The target is the ubiquinone/menaquinone biosynthesis C-methyltransferase UbiE from Bartonella quintana, modelled with this sequence: MTAETERIGVKGGMEYSFGFTKIDEAQKQSMVDGVFHSVAENYDKMNDILSLGLHRTWKNSMVAWLSPPALSNWKVLDVAGGTGDIAFRILNASRKKAHATVLDINSSMLSVGKKRAQKNGLAPLTDFVEANAEHLPFEDQSFDAYTIAFGIRNVPHINQALREAFRVLKPGGRFLCLEFSNVEMPLLNKIYDLWSFHVIPKLGQFIADNGDAYRYLVESIRKFPKQDDFSHMLNHAGFSRVSYRNLTGAIAALHSAWKI

The starting design is an 84-residue minibinder: MSEHITEEEAVAELREILRAAEMEEEKINELADLVRKHYALGGSSQDANRVLYSFSIIVKESKPGELPTYEEALTIVRWYLFGL

The two are predicted to dock like this:
């Protein structure tokens, strides 16, 4: 039994925890990876619901704004890149000349991304790296661009991640962030808050049977800095020429910043 | 466009971009001289293309009054072409 519900010396099999010494390290890691994979799938469903199905259009806008060049020495780091969706969009937009490094903390998503890259003929143009956005395993000034889509809100120390983004970018490099944001208008904010607090958590609980995960997702969006505050954080990290575009009535925002 | 841009083509494109950014001709000439030096030292045309790409995007996306300054342009040129 992978998840034990029993204590040592307790009657057979009714109760155990991750603390049971009978579970070896590999079994524990597999169970933890399985939980992370399930949570990630629920986030994708929740992102579809919260974006009103528009997140794919927003991702197209991000890649269009980045305008990846058809240059074989141009390299992008896609942080929280999951299974490679943004990176593959970038590579295709560069007419398969650029190089993309996909970074994520979830090894299961990176494994899927590697298979997709091979299947689509993009494996020579990609690297997949398991790492934390707060401590990037790259040298200073290694990348021409840094992208992050629907990930920065979950970073515990956002300012540290922004400092790392600035560090690994070359002079003249570009940062792009796509993330959910608060609605800017006061009345629309109240309507959105009622919908997001009462409808989305209940719907998420029904669909995914994970009401706490849905509530966390909604609350992480509310705690994420407003567009001007995030712009200030980017300036503080050293970026210049910071600007943003609100998408779909400010349900999402796309920030651009330069290291110059 | 070809990844194998010549010195003459790179300098010409740099001047066009920076004139569109309303940079003073004397400053444009200084940056052009750095591009020529890059080629004279055997530098790659791909590095020159990255510099041109960066400038073209920054200029295209800049609002009036937010065009790249000489110091910003110099920083990009020095890093991409000379590693400084």
């Amino acid at each position: 039994m992978t998840a034990e519900t029993e204590r040592i010396g307790v009657k057979g099999g009714m109760e155990y925890s991750f603390g049971f010494t009978k579970i070896d390290e590999a079994q524990k890691q597999s169970m933890v990876d399985g939980v992370f994979h399930s949570v990630a799938e629920n986030y994708d469903k929740m992102n579809d619901i919260l974006s009103l199905g528009l997140h794919r259009t927003w991702k197209n806008s991000m890649v269009a704004w980045l305008s990846p060049p058809a240059l074989s020495n141009w390299k992008v780091l896609d942080v929280a890149g999951g299974t490679g969706d943004i990176a593959f969009r970038i590579l295709n937009a560069s007419r398969k000349k650029a190089h993309a490094t996909v970074l994520d903390i979830n090894s299961s998503m990176l494994s899927v991304g590697k298979k997709r890259a091979q299947k689509n003929g993009l494996a020579p143009l990609t690297d997949f790296v398991e790492a934390n956005a707060e401590h990037l395993p790259f040298e200073d000034q290694s990348f021409d661009a840094y992208t992050i889509a629907f990930g920065i809100r979950n970073v515990p120390h956002i300012n540290q991640a922004l400092r790392e983004a600035f560090r690994v970018l070359k002079p003249g490099g570009r940062f792009l962030c796509l993330e959910f944001s608060n609605v800017e208008m006061p009345l629309l904010n109240k309507i959105y808050d009622l919908w997001s607090f009462h409808v989305i958590p209940k719907l998420g609980q029904f669909i995914a049977d994970n009401g706490d995960a849905y509530r966390y997702l909604v609350e992480s969006i509310r705690k994420f800095p407003k567009q001007d505050d995030f712009s200030h954080m980017l300036n503080h990290a050293g970026f210049s020429r910071v600007s943003y575009r609100n998408l779909t009535g400010a349900i999402a925002a796309l920030h651009s910043a330069w290291k110059i | 466009m070809s990844e194998h841009i010549t010195e003459e083509e790179a300098v010409a494109e740099l001047r066009e971009i920076l004139r569109a950014a309303e940079m003073e001709e004397e400053k444009i000439n200084e940056l052009a001289d750095l591009v020529r030096k890059h080629y004279a030292l055997g530098g790659s045309s791909q590095d020159a293309n990255r510099v041109l790409y960066s400038f073209s995007i920054i200029v295209k996306e800049s609002k009036p009054g937010e065009l790249p300054t000489y110091e910003e342009a110099l920083t990009i040129v020095r890093w991409y072409l000379f590693g400084l």

The site consists mostly of target loops, including the stretch from Ser67 to Asn73, along with Gln141, Asp144, Lys170, Pro171, Arg241 and Ile260. The target also contributes Trp65 and Leu66 from a helix, and Trp74, Gly172, Arg174 and Trp258 from strands. The binder meets this surface with helices 3 and 4, the loop between them, and its N-terminal loop. All structures and effects on binding described here come from computation rather than experiment. Each step modifies the baseline, meaning the best design so far.

Step 1 makes E66D in the binder loop between helices 3 and 4, where the backbone of Glu66 hydrogen-bonds to target Arg241. Predicted affinity rises, and the variant becomes the baseline. Asp66 keeps that bond and adds a salt bridge to Arg241, while binder Ser62 gains a hydrogen bond to the same arginine and binder Ile58 settles against target Ile260. The shorter side chain probably places its carboxylate closer to the positive charge.

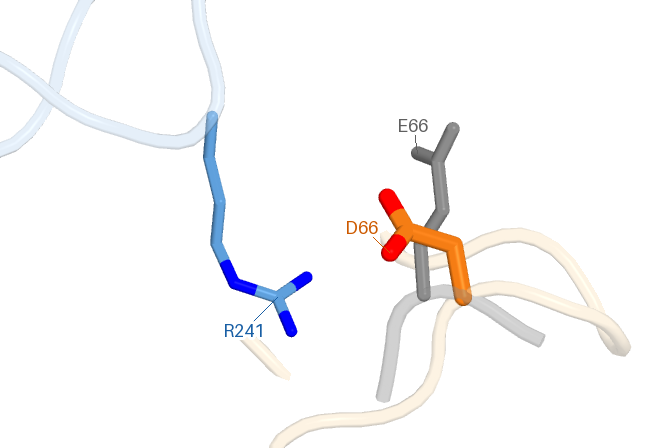
E66D is shown beside target Arg241, with the old side chain in gray, the new one in orange and the target in blue. Here and below, any dashes link polar atoms that lie close in one sampled model; the text follows the consensus of the predictions, so the two can differ.

Step 2 introduces Q46T in helix 3. Gln46 hydrogen-bonds to target Ser72 and meets target Asn73 through packing and a backbone hydrogen bond. The modelled interaction is about as strong as before, and the baseline stays. Thr46 retains only the packing, which suggests that these hydrogen bonds contribute little net stability.

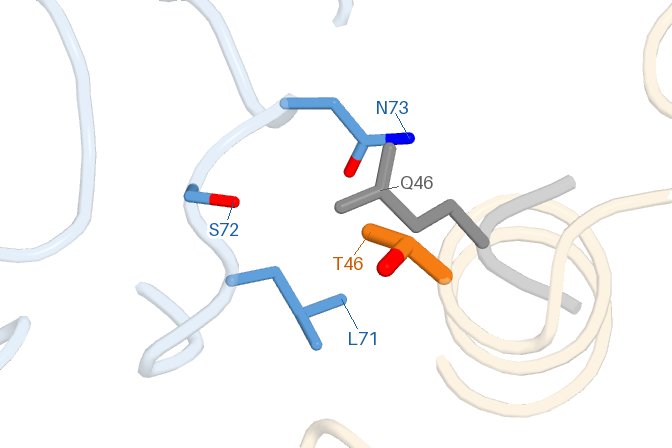
Q46T is shown with target Leu71, Ser72 and Asn73.

Step 3 tests E3D in the N-terminal loop, where Glu3 rests against target Leu71 and hydrogen-bonds to the side chain and backbone of target Ser72. Predicted affinity holds roughly level, so Glu3 remains. Asp3 preserves these contacts and also packs against Ser72, so either acid appears able to reach. Several other contacts shift, including loss of the hydrogen bond from binder Tyr80 to target Asp144.

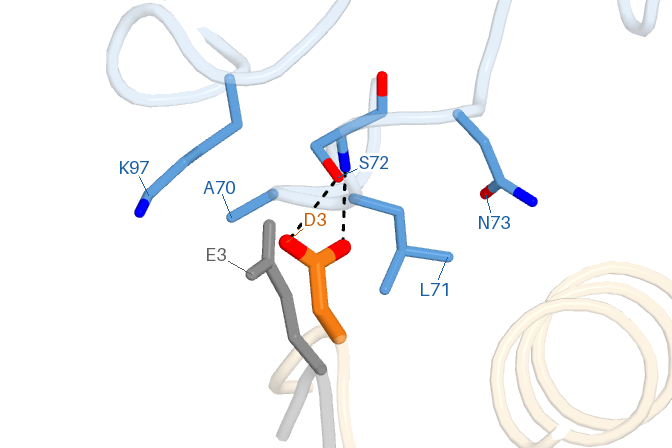
E3D is shown with the target loop from Ala70 to Asn73 and target Lys97.

Step 4 combines R50Y in helix 3 with E72Y in helix 4. Arg50 lies against target Trp74 and Asp144 and forms a salt bridge with the latter, while Glu72 pairs with target Arg241 and touches target Ile260. The combination is computed to be strongly unfavorable and is dropped. Tyr50 keeps its packing, reaches target Leu71 and hydrogen-bonds to Asp144, and Tyr72 still touches Ile260. Both salt bridges are gone, however, and binder Glu3 and Ile58 lose contacts. The missing charge pairs are a plausible cause, although the two mutations cannot be separated.

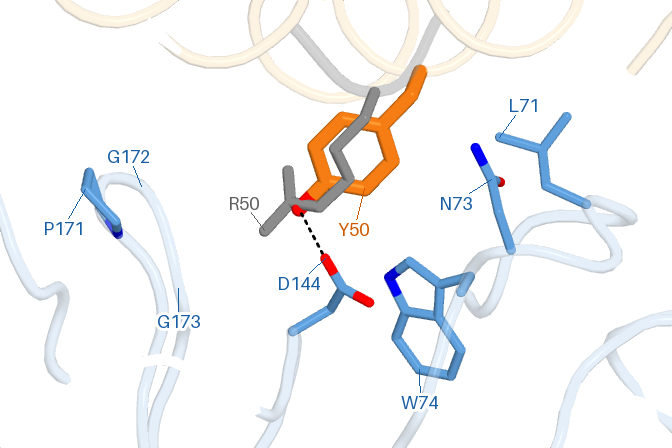
R50Y is shown among target residues including Leu71, Asn73, Trp74 and Asp144.

Step 5 places L67R in the loop between helices 3 and 4, where Leu67 makes a backbone hydrogen bond to target Arg241. The variant is about equal by the score and is not carried forward. Arg67 makes the same bond, although binder Ser62 loses its own bond to Arg241. A contact made through the main chain probably explains the tolerance for such a different side chain.

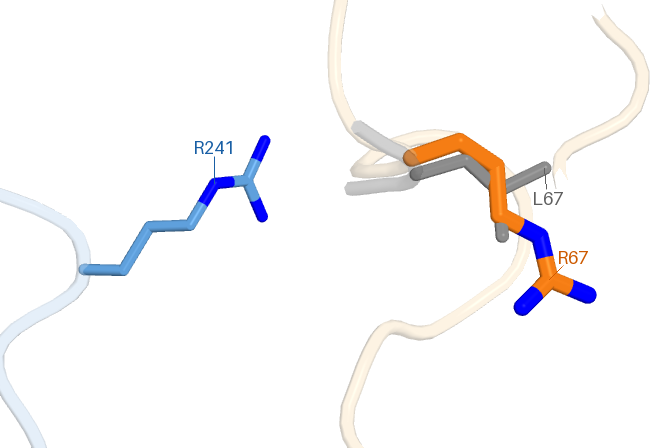
L67R is shown beside target Arg241.

Step 6 makes E61V in helix 3, where Glu61 forms a salt bridge with target Arg174. The modelled interaction gets weaker, and Glu61 is retained. Val61 packs against target Trp65, but this small nonpolar contact apparently does not make up for leaving the arginine without its acidic partner.

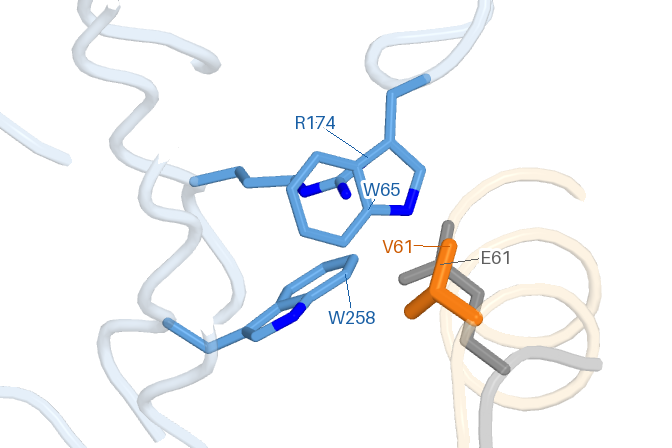
E61V is shown with target Trp65, Arg174 and Trp258.

Step 7 introduces P68E in the loop leading to helix 4. Pro68 only grazes target Arg241. Predicted affinity falls sharply, and the baseline stands. The variant cannot be placed reliably on the target, so there are no contacts to explain the result. Proline restricts backbone motion, and one possibility is that it holds the neighboring loop residues in position for Arg241.

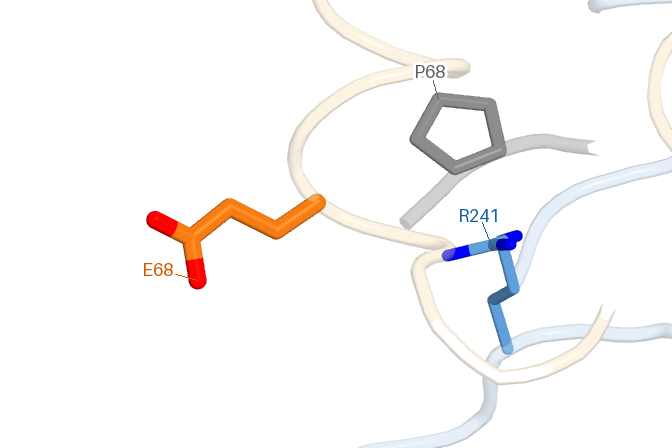
P68E is shown near target Arg241, with the variant laid onto the pose of the baseline.

Step 8 pairs D47N in helix 3 with D66Q in the loop. Asp47 has marginal contact with target Asn73, and Asp66 holds target Arg241 through a salt bridge and a backbone hydrogen bond. The double mutant is superior by the score, and both mutations enter the baseline. Asn47 now hydrogen-bonds to Asn73, while Gln66 keeps only the backbone bond. Binder Gln46 stops packing against Asn73, and binder Ser62 loses its bond to Arg241. The new hydrogen bond or the removal of negative charge may outweigh these losses, but neither mutation can be credited alone. The salt bridge from step 1 appears dispensable in this setting.

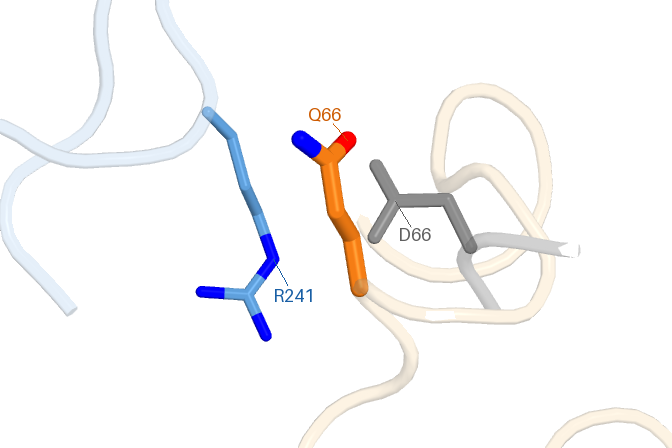
D66Q is shown beside target Arg241.

Step 9 alters helix 4 with I76L and Y80F. Ile76 sits against target Pro171 and Gly172, while Tyr80 packs against target Lys170 and hydrogen-bonds to target Asp144 and the Pro171 backbone. Predicted affinity falls, and neither mutation is kept. Leu76 makes little contact, and Phe80 lies against Pro171 and Gly172 with no hydrogen bonds. Binder Trp79 also loses contacts with target Gln141 and Lys170, although helix 3 gains some packing. A poorer fit of leucine, the missing hydroxyl, or both may be responsible.

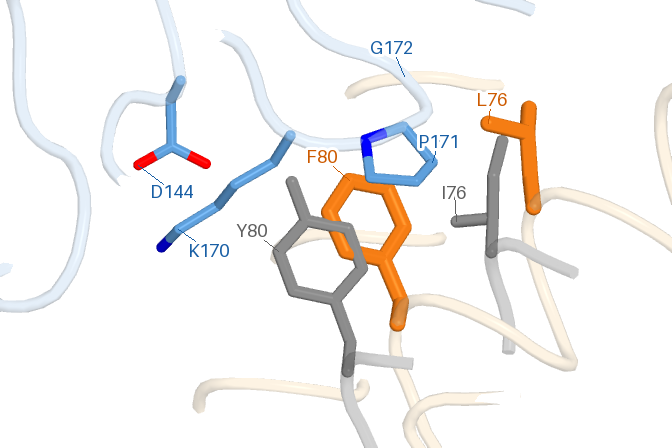
I76L and Y80F are shown with target Asp144, Lys170, Pro171 and Gly172.

Step 10 combines S2V near the N terminus with W79L in helix 4. Ser2 has no persistent contact with the target, whereas Trp79 covers target Gln141, Lys170 and Pro171 and hydrogen-bonds to Gln141. The modelled interaction gets much weaker, leaving the baseline unchanged. Val2 likewise finds no lasting partner, and Leu79 reaches only Pro171. Reduced coverage at position 79 is the likelier cause, though the pairing does not isolate it.

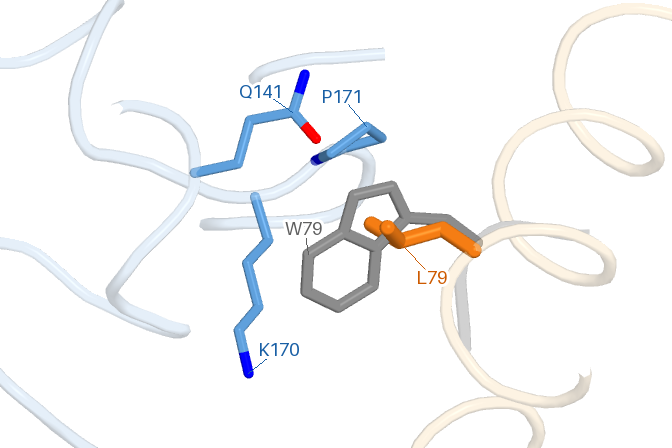
W79L is shown with target Gln141, Lys170 and Pro171.

Step 11 tests R50I in helix 3 with S62Q in the following loop. In this baseline, Arg50 touches target Asn73 and pairs with target Asp144, but also lies near the positive charge of target Lys170. Ser62 merely brushes target Arg241. The pair is computed to be roughly neutral and is not adopted. Ile50 keeps the Asn73 contact, Gln62 stays peripheral, and binder Trp79 and Tyr80 lose hydrogen bonds to target Gln141 and Pro171, respectively. Relief of the repulsion may offset the lost salt bridge. This also hints that losing the charge of Arg50 is not enough to explain step 4.

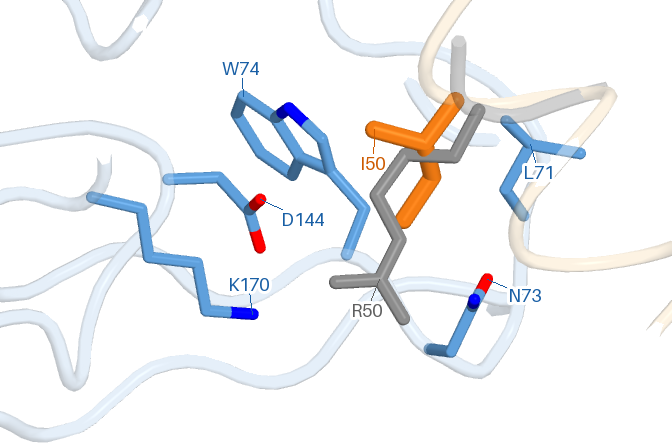
R50I is shown with target Leu71, Asn73, Trp74, Asp144 and Lys170.

Step 12 makes Y53H in helix 3. Tyr53 hydrogen-bonds to the backbone of target Leu66 and Ser67, and its ring lies against target Pro69 and Trp74. The variant is inferior by the score and is set aside. His53 keeps the Ser67 and Pro69 contacts but loses Leu66 and Trp74, and binder Tyr80 loses its bond to target Pro171. The smaller ring probably cannot span the patch that tyrosine covers.

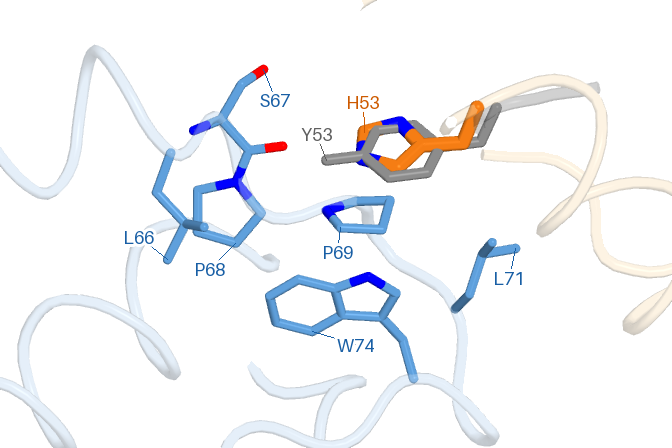
Y53H is shown with target residues including Leu66, Ser67, Pro69 and Trp74.

Step 13 introduces W79F in helix 4, replacing the indole that hydrogen-bonds to target Gln141 and packs across target Gln141, Lys170 and Pro171. The mutation is computed to be favorable and joins the baseline. Phe79 keeps all of those packing partners without the hydrogen bond. Taken with the leucine variant, this suggests that a flat aromatic surface is what matters here, and that the more compact ring may fit more easily.

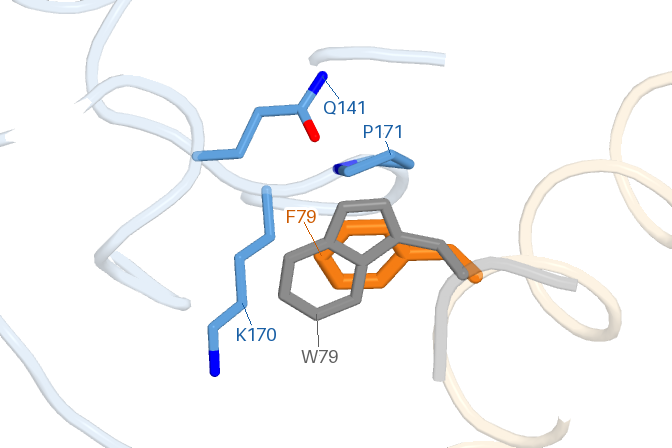
W79F is shown with target Gln141, Lys170 and Pro171.

Step 14 tests Y80N at the neighboring position, where Tyr80 touches target Lys170 and hydrogen-bonds to target Asp144 and the backbone of target Pro171. Predicted affinity rises, and the mutation is kept. Asn80 retains only the bond to Pro171, with small rearrangements around binder Glu3, Arg50 and Tyr53. The contacts do not readily explain the gain. A small amide may supply the backbone bond, which phenylalanine cannot, without the need to accommodate a bulky ring.

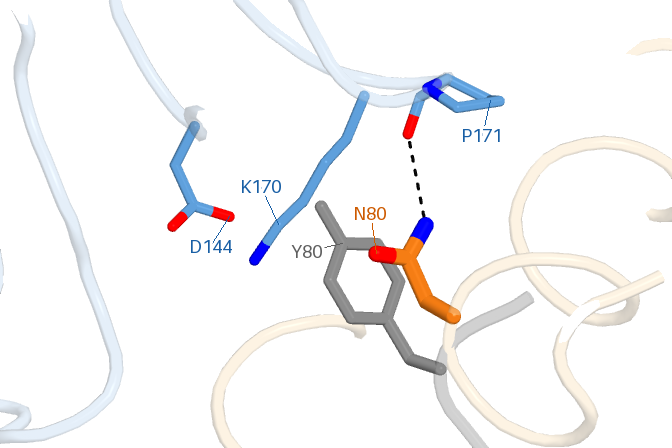
Y80N is shown with target Asp144, Lys170 and Pro171.

The best design overall is that of step 14, which differs from the start by D47N, E66Q, W79F and Y80N. It is far superior to the start by the score, and its interface is predicted with confidence. Its sequence is: MSEHITEEEAVAELREILRAAEMEEEKINELADLVRKHYALGGSSQNANRVLYSFSIIVKESKPGQLPTYEEALTIVRFNLFGL

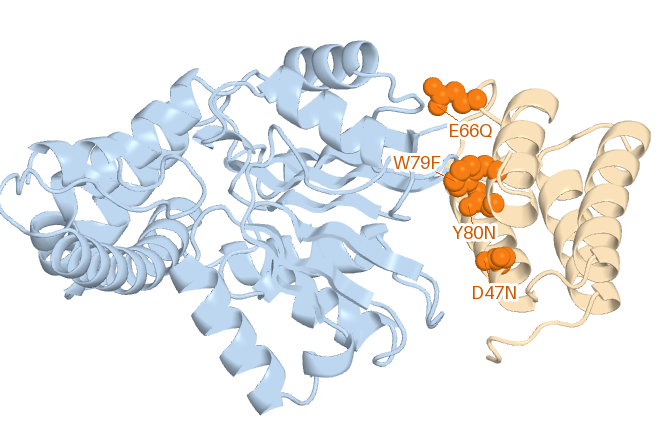
The final complex is shown with the target in pale blue, the binder in pale orange and the side chains that differ from the start as orange spheres.

The predictions favor a binder whose helix 3 presents a tyrosine at position 53, reaching the backbone of target Leu66 and Ser67, and an acid at position 61, facing target Arg174. Binder Ile57 and Ile58 supply nonpolar packing against target Trp258, though neither is varied. In helix 4, the favored arrangement around target Pro171 is an aromatic ring at position 79, preferably phenylalanine, beside a small hydrogen-bonding amide at position 80. Paired mutations give less direct support for binder Asn47 facing target Asn73, binder Ile76 against target Gly172, and binder Gln66 and Glu72 at target Arg241. The binder loop holds that arginine through its backbone and is favored with Pro68 intact.

Binder positions 3, 46, 50, 62 and 67 each tolerate a substitution with little predicted effect. The computed results argue against replacing Pro68 with glutamate, trading Glu61 for a small nonpolar residue, or shortening Tyr53 to histidine. They also disfavor the combinations that put tyrosines at positions 50 and 72, leucine at 76 with phenylalanine at 80, or valine at 2 with leucine in place of the ring at 79.